Researcher: The target is the archaeal UPF0201 protein AUI97_03905: MSFLVHSETEVRPTEDPEKVKKAVTNILRGEVEVQRVDEWSGKVIIEGKNEPSLERFRMILQRDRIRAAARSVLRRSVEGNRIVFYLNKQAAYAGHISFSAPEGESPLGPIHVIVETEDPDRLIGWLAGQREERRGE

The starting design is an 89-residue minibinder: MTAEERIIRLFAYFAHRSDEARRSGASPEEYRRLREQFVEEFRELAAQEGKSLAGIADFLQKKLEKMGNIEEERREAMAALIEDIRAAA

Computed backbone of the complex, before any changes:
Amino acid sequence: MSFLVHSETEVRPTEDPEKVKKAVTNILRGEVEVQRVDEWSGKVIIEGKNEPSLERFRMILQRDRIRAAARSVLRRSVEGNRIVFYLNKQAAYAGHISFSAPEGESPLGPIHVIVETEDPDRLIGWLAGQREERRGE
Amino acid sequence: MTAEERIIRLFAYFAHRSDEARRSGASPEEYRRLREQFVEEFRELAAQEGKSLAGIADFLQKKLEKMGNIEEERREAMAALIEDIRAAA
Repeated sequence: MSFLVHSETEVRPTEDPEKVKKAVTNILRGEVEVQRVDEWSGKVIIEGKNEPSLERFRMILQRDRIRAAARSVLRRSVEGNRIVFYLNKQAAYAGHISFSAPEGESPLGPIHVIVETEDPDRLIGWLAGQREERRGE
Repeated sequence: MTAEERIIRLFAYFAHRSDEARRSGASPEEYRRLREQFVEEFRELAAQEGKSLAGIADFLQKKLEKMGNIEEERREAMAALIEDIRAAA
């Protein structure tokens, strides 16, 4: 299955860039860059490809038994050939997935994730299973 | 960074943002919103470091009292933030 993962996460002035990087890499795999944005803030960027980039994400959904909830969020997050979602940064640092609104939940901001795929339904099924879709119709 | 270093850095960032707002002609309402945003950021920092807002306010008050050669408007803005942090405790 072919898809691309792009994620951006702000490093607020008081945050340790390595802790923000850890939060991101606990969930996503890929090429990671920590950028200085200005004197005060930075950004963690990760670029990943195909199943290896989301294998940890998929494992956590199974481990924590949140596949059905995640499937629902991911379906609502489809925008054409993109799945766009946000994760709570503190939960990710602890190795958990908690979906977030784009704004207004944490003063430190979310992990912003964009997955580009020609077949979002197939990808969501691989991430979170498909049986709930059949039963929830 | 230590807890104290994070607290000082956030305070310095507020002073920077307050200076920018003043140069841009910010209204009293805009200053209040800026302080409210920073109180919430200090609340998060306090939770992460196991500190109280009252303790942060006391720490920052002592730091501000030792600062020399700062513009009166900057000192006033920093003092107002400390009062808002303390009130939120």

Where do they meet?

Modeller: Mostly on target loops. The binder's first helix lays Arg9, Ala12, Tyr13 and His16 against target Trp40. Tyr13 also touches target Pro13, and Arg9 hydrogen-bonds to the target backbone at Pro13, Glu39 and Trp40. Binder Met1, Arg6 and Leu10 meet target Thr14. On the second helix, Glu41 forms a salt bridge with target Arg12 and touches Leu108, while Glu44 hydrogen-bonds to target Gln90 and rests against Pro107 and Leu108.

All structures and binding effects here are computed, not measured. Each mutant is compared with its parent, the best design so far.

Researcher: What does R6K do in the first helix?

Modeller: It is predicted to be tolerated, with about the same binding. Binder Arg6 hydrogen-bonds to the backbone of target Thr14, whereas lysine simply rests against that residue. The hydrogen bond seems dispensable when a long, positive side chain remains. The parent keeps arginine.

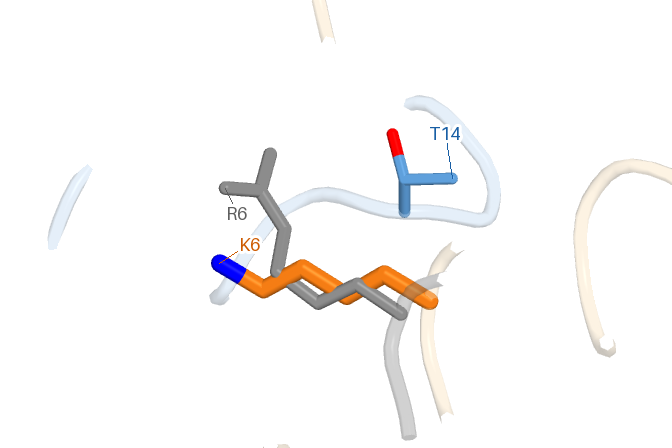
R6K beside target Thr14, with the old side chain gray, the new one orange and the target blue. In every panel, a dashed line is a polar contact in that particular model; only those that persist from model to model count as bonds in the text.

Researcher: And Y13E, on the same helix?

Modeller: Predicted binding is much weaker. The binder's tyrosine lies against target Pro13 and Trp40, both good partners for an aromatic ring. Glutamate probably fits poorly because it removes the ring and brings charge to a nonpolar surface, though the mutant cannot be placed reliably.

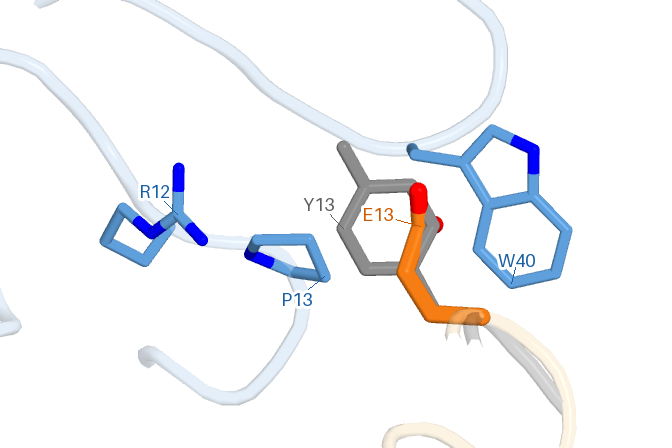
Y13E laid onto the parent's pose, with target Arg12, Pro13 and Trp40.

Researcher: What about E40I, in the second helix?

Modeller: It is predicted to be harmful. Binder Glu40 only grazes target Pro107, and the mutant's bound position is uncertain, so the contacts do not explain the loss. Isoleucine branches close to the backbone and may be awkward here.

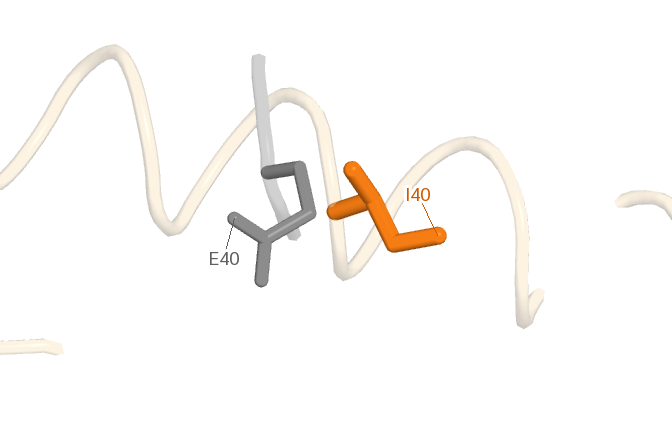
E40I, with no target residue near enough to draw.

Researcher: How does H16Q fare?

Modeller: The modelled interaction gets weaker. His16, on the binder's first helix, leans on target Trp40. No dependable arrangement emerges for the mutant, but glutamine retains hydrogen-bonding groups while losing the ring, suggesting that histidine's flat shape is useful.

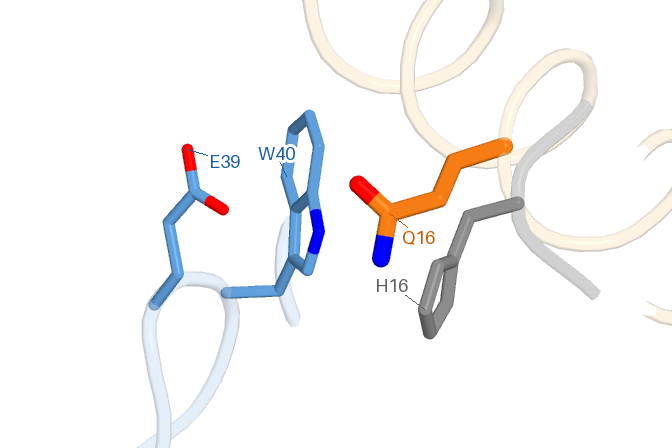
H16Q near target Glu39 and Trp40.

Researcher: What happens with A12G?

Modeller: It is predicted to be very damaging. The methyl group of binder Ala12 touches target Trp40. Glycine removes it and also tends to loosen helices. Either could matter, and without a trustworthy model of the complex, both remain inferences.

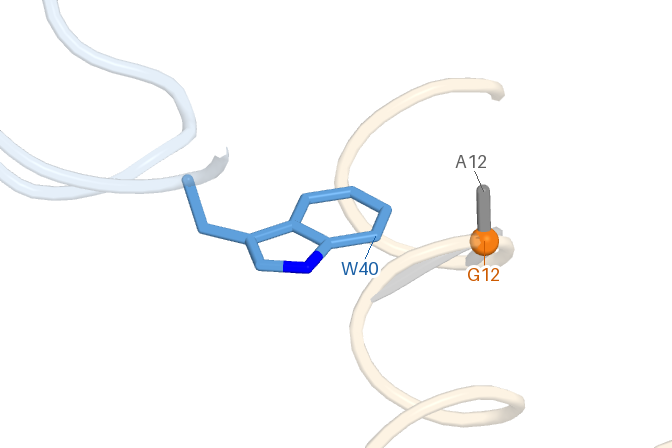
A12G overlaid on the parent's pose beside target Trp40.

Researcher: What about Y13K, H16R and A87E together?

Modeller: Predicted binding is greatly reduced, and the binder has no clear placement. Both of its rings against target Trp40 become flexible, positive chains, while Ala87, in the fourth helix, has no steady contact to lose. The rings are the likelier cause, but this mutant cannot separate the replacements.

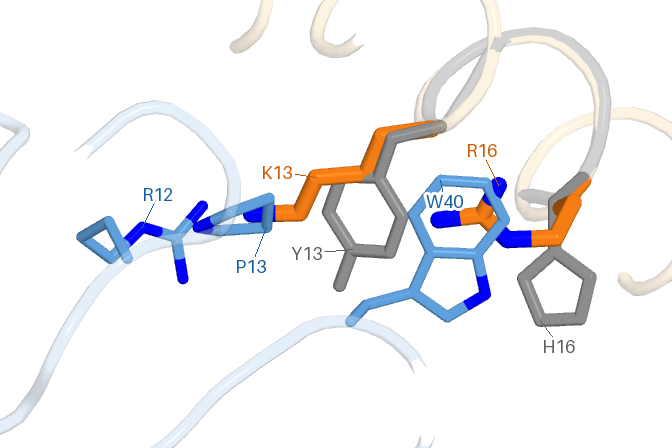
Y13K and H16R on the parent's pose, with target Arg12, Pro13 and Trp40.

Researcher: And Y13S alone?

Modeller: The modelled interaction gets much weaker, leaving the bound geometry uncertain. Serine keeps a hydroxyl but is too short to cover target Pro13 and Trp40 as tyrosine does. Since it is neutral, unwanted charge cannot be the whole explanation at this position.

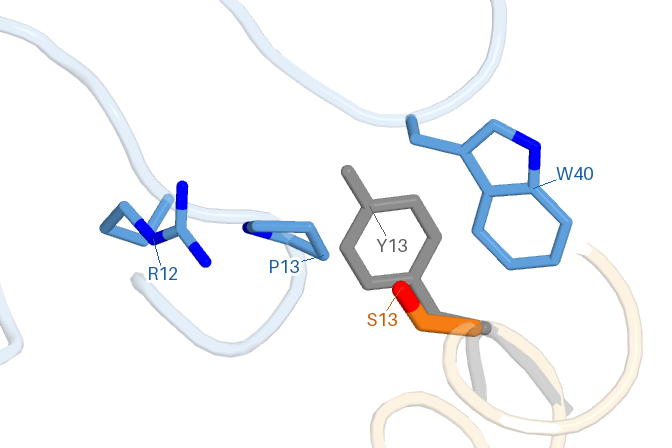
Y13S superimposed on the parent's pose, near target Arg12, Pro13 and Trp40.

Researcher: What comes of combining Y13R, E40V and Q48H?

Modeller: The combination is predicted to be very harmful. In the parent, Glu40 just brushes target Pro107, and Gln48 brushes target Gln90 and Leu108. The mutant's contacts are unresolved. Losing the tyrosine's packing would fit the earlier results, although the second-helix replacements may contribute.

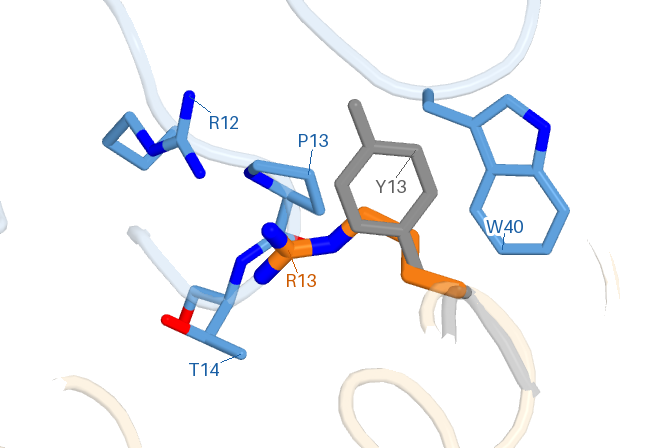
Y13R on the parent's pose, with target Arg12, Pro13, Thr14 and Trp40.

Researcher: What does Q37R do?

Modeller: Predicted binding is improved, and this mutant becomes the parent. The replacement adds positive charge to the binder's second helix, but neither glutamine nor arginine holds a steady target contact at this stage, so the contacts leave the gain unexplained.

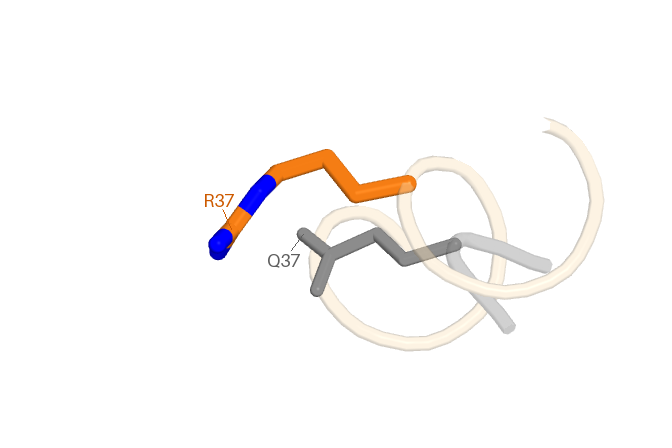
Q37R, with no target residue within drawing distance.

Researcher: How does A12G behave in this parent?

Modeller: Again, predicted binding is much weaker, with no reliable placement. Binder Ala12 still sits against target Trp40 in the parent, and Arg37 apparently cannot make up for the lost methyl group or a looser helix.

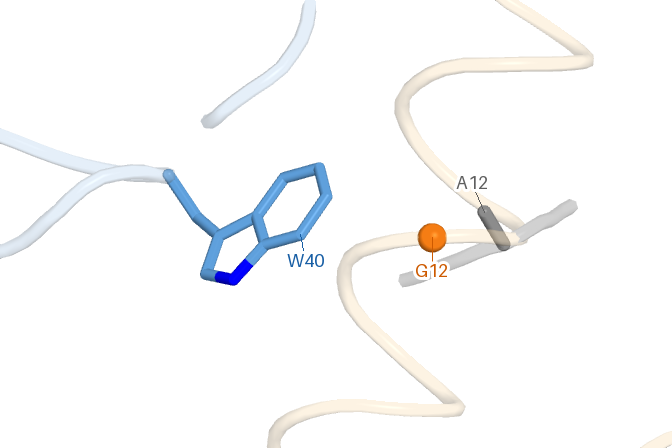
A12G next to target Trp40.

Researcher: And Q48G, in the second helix?

Modeller: It is predicted to be damaging. The light touch of binder Gln48 on target Leu108 disappears. Binder Glu41 also loses its packing against Leu108, and Glu44 against target Pro107, while binder Arg9 comes near the like charge of target Arg36. A more flexible helix may be shifting the interface.

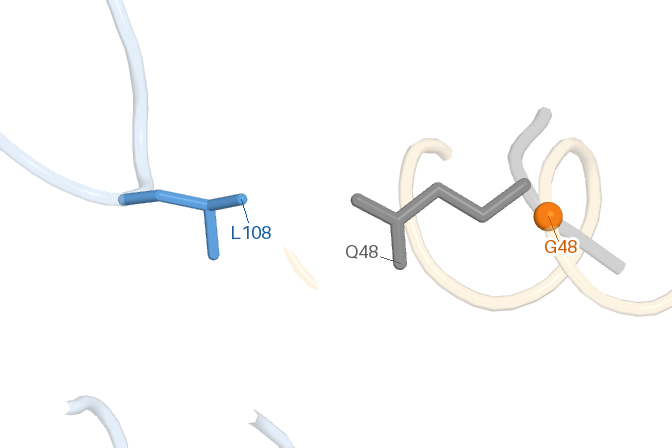
Q48G beside target Leu108.

Researcher: What about F42Y?

Modeller: It is predicted to be helpful and is carried forward with Arg37. It adds a hydroxyl to a ring on the binder's second helix. Neither version makes steady contact with the target, so any effect is presumably indirect.

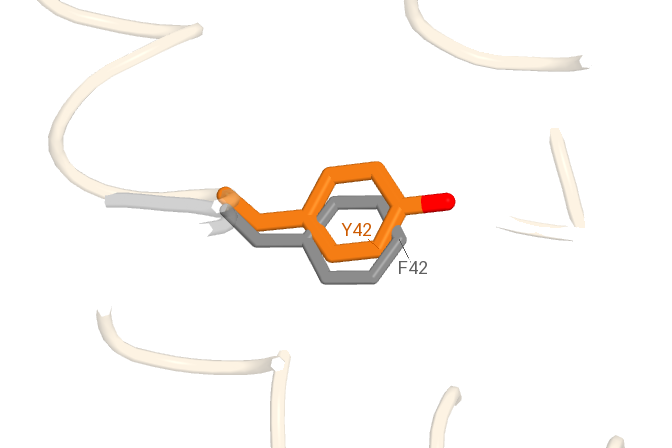
F42Y, with no target residue close enough to show.

Researcher: How do R23K, F38V and E40A fare together?

Modeller: The modelled interaction gets stronger, and all three enter the parent. Binder positions 23, in the first helix, and 38, in the second, have no steady target contact before or after. Ala40 settles against target Pro107, which glutamate only skims. Binder Arg9 and Leu10 gain packing against target Pro13, and Tyr13 gains a hydrogen bond to target Arg12, though binder Glu41 loses target Leu108. Small, helix-friendly alanine may allow a closer fit than isoleucine, but its contribution is not isolated.

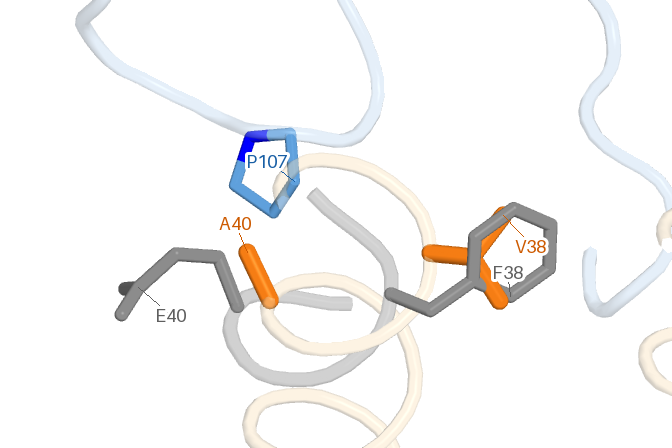
E40A and F38V, with target Pro107.

Researcher: What about Y13R, H16R and I56V?

Modeller: Predicted binding is sharply reduced, and the mutant's position is unclear. In this parent, Tyr13 touches target Arg12, Pro13 and Trp40, His16 touches Trp40, and Ile56, in the third helix, has no steady contact. The arginines remove two rings and might repel target Arg12, but no single replacement can be blamed.

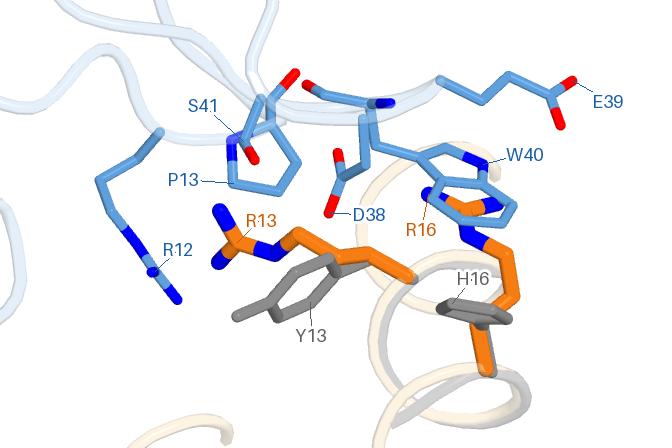
Y13R and H16R on the parent's pose, with target Arg12, Pro13, Asp38, Glu39, Trp40 and Ser41.

Researcher: And Y13G?

Modeller: It is predicted to be severely damaging, with no credible bound arrangement. Glycine can supply neither the tyrosine's packing nor its hydrogen bond to target Arg12, and it may also destabilize the first helix.

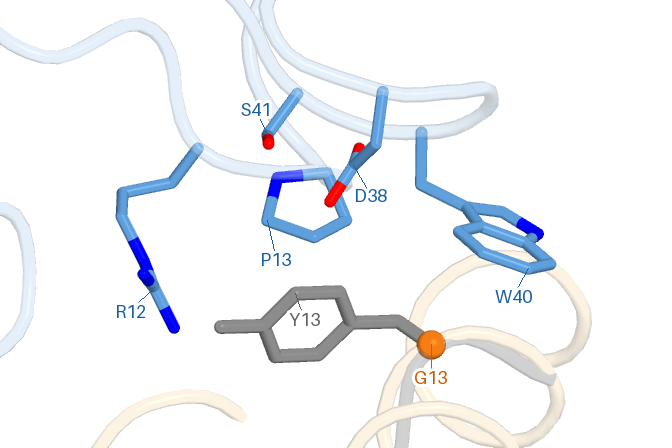
Y13G laid onto the parent's pose, among target Arg12, Pro13, Asp38, Trp40 and Ser41.

Researcher: What does Y13K do by itself?

Modeller: The modelled interaction gets far weaker, and lysine's contacts cannot be assigned. Acidic, basic, small polar and absent side chains all fare poorly at binder position 13. Their common feature, and the likely cause, is the missing ring against target Pro13 and Trp40.

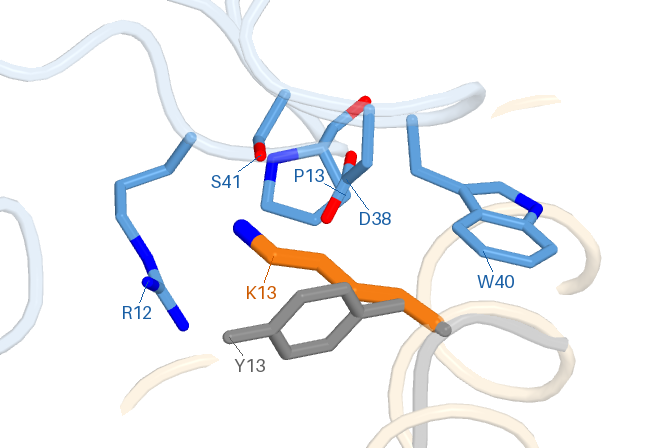
Y13K overlaid on the parent's pose, with target Arg12, Pro13, Asp38, Trp40 and Ser41.

Researcher: How about L10H, one helical turn earlier?

Modeller: It is predicted to be very harmful. Binder Leu10 covers target Pro13 and Thr14 with a nonpolar side chain. Histidine is more polar and differently shaped, so it probably suits that patch less well, although there is no dependable structure to show how.

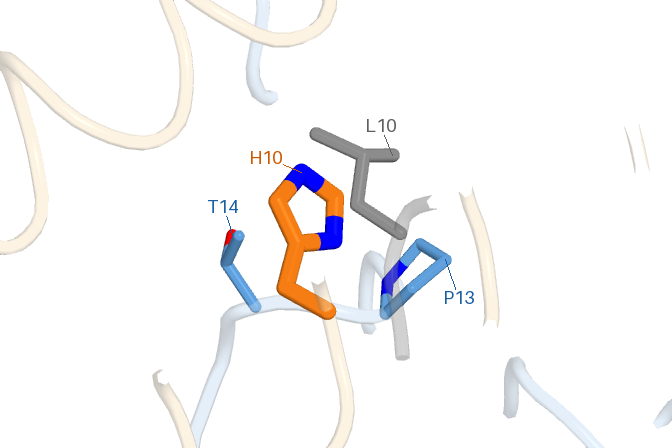
L10H beside target Pro13 and Thr14.

Researcher: And R17K, also on the first helix?

Modeller: It is predicted to be advantageous and is kept. Both arginine and lysine form a salt bridge with target Asp38. The contact changes are at binder Glu41, which gains packing against target Arg12 and hydrogen bonds to the backbone and side chain of target Thr14, while losing contact with target Pro107. Perhaps the shorter lysine preserves the charge pair while letting the binder settle differently.

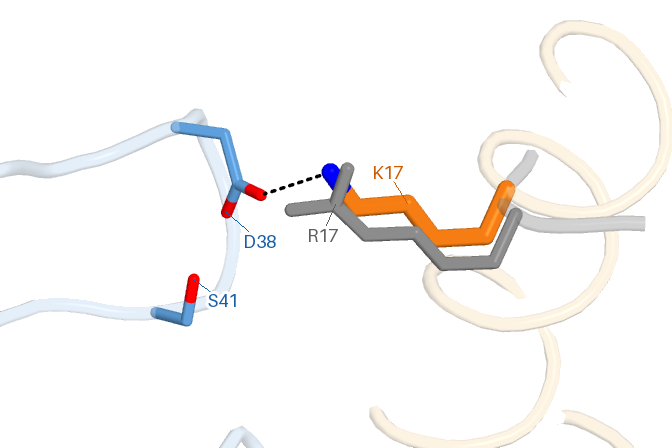
R17K near target Asp38 and Ser41.

Researcher: Which design comes out best overall?

Modeller: That mutant, carrying R17K, R23K, Q37R, F38V, E40A and F42Y: MTAEERIIRLFAYFAHKSDEARKSGASPEEYRRLRERVVAEYRELAAQEGKSLAGIADFLQKKLEKMGNIEEERREAMAALIEDIRAAA

Its predicted binding is much stronger than the starting design's, and its interface is modelled with confidence. Here binder Arg37 does reach the target, forming a salt bridge with Glu10 and a hydrogen bond to the backbone of Pro107. It also lies against target Arg12, despite their like charges.

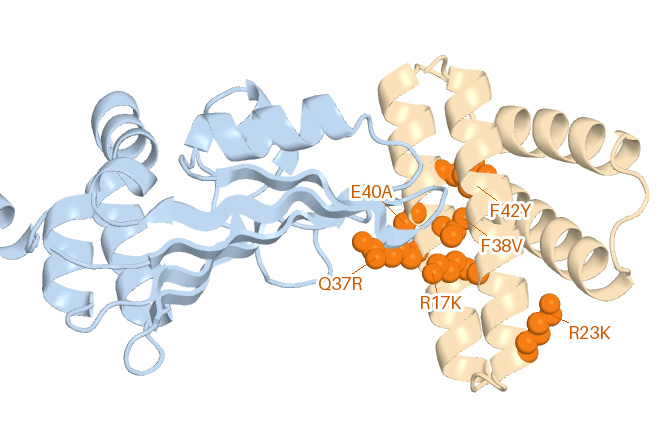
The whole final complex, with the target pale blue, the binder pale orange and side chains that differ from the start as orange spheres.

Researcher: So what does this target want from a binder?

Modeller: The predictions favor a helix that fits closely over target Pro13, Thr14 and Trp40. On the binder, that means nonpolar leucine at 10, alanine at 12, tyrosine at 13 and the histidine ring at 16. Binder Arg9 supplies hydrogen bonds to the target backbone, though no mutant tests it. Position 6 accepts arginine or lysine, while 17 prefers lysine opposite target Asp38.

On the second helix, the favored design has Arg37 toward target Glu10 and a small alanine at 40 against target Pro107, the latter supported only as part of a combination. Binder Glu41 meets target Arg12 and Thr14, and Glu44 meets target Gln90, although neither glutamate is tested by replacement. Tyrosine is preferred to phenylalanine at binder position 42, even without a steady contact.

The predictions argue most strongly against trading the binder's ring at 13 for a charged or small residue, or placing histidine at 10 or glycine at 12. They also disfavor glutamine at 16, isoleucine at 40 and glycine at 48.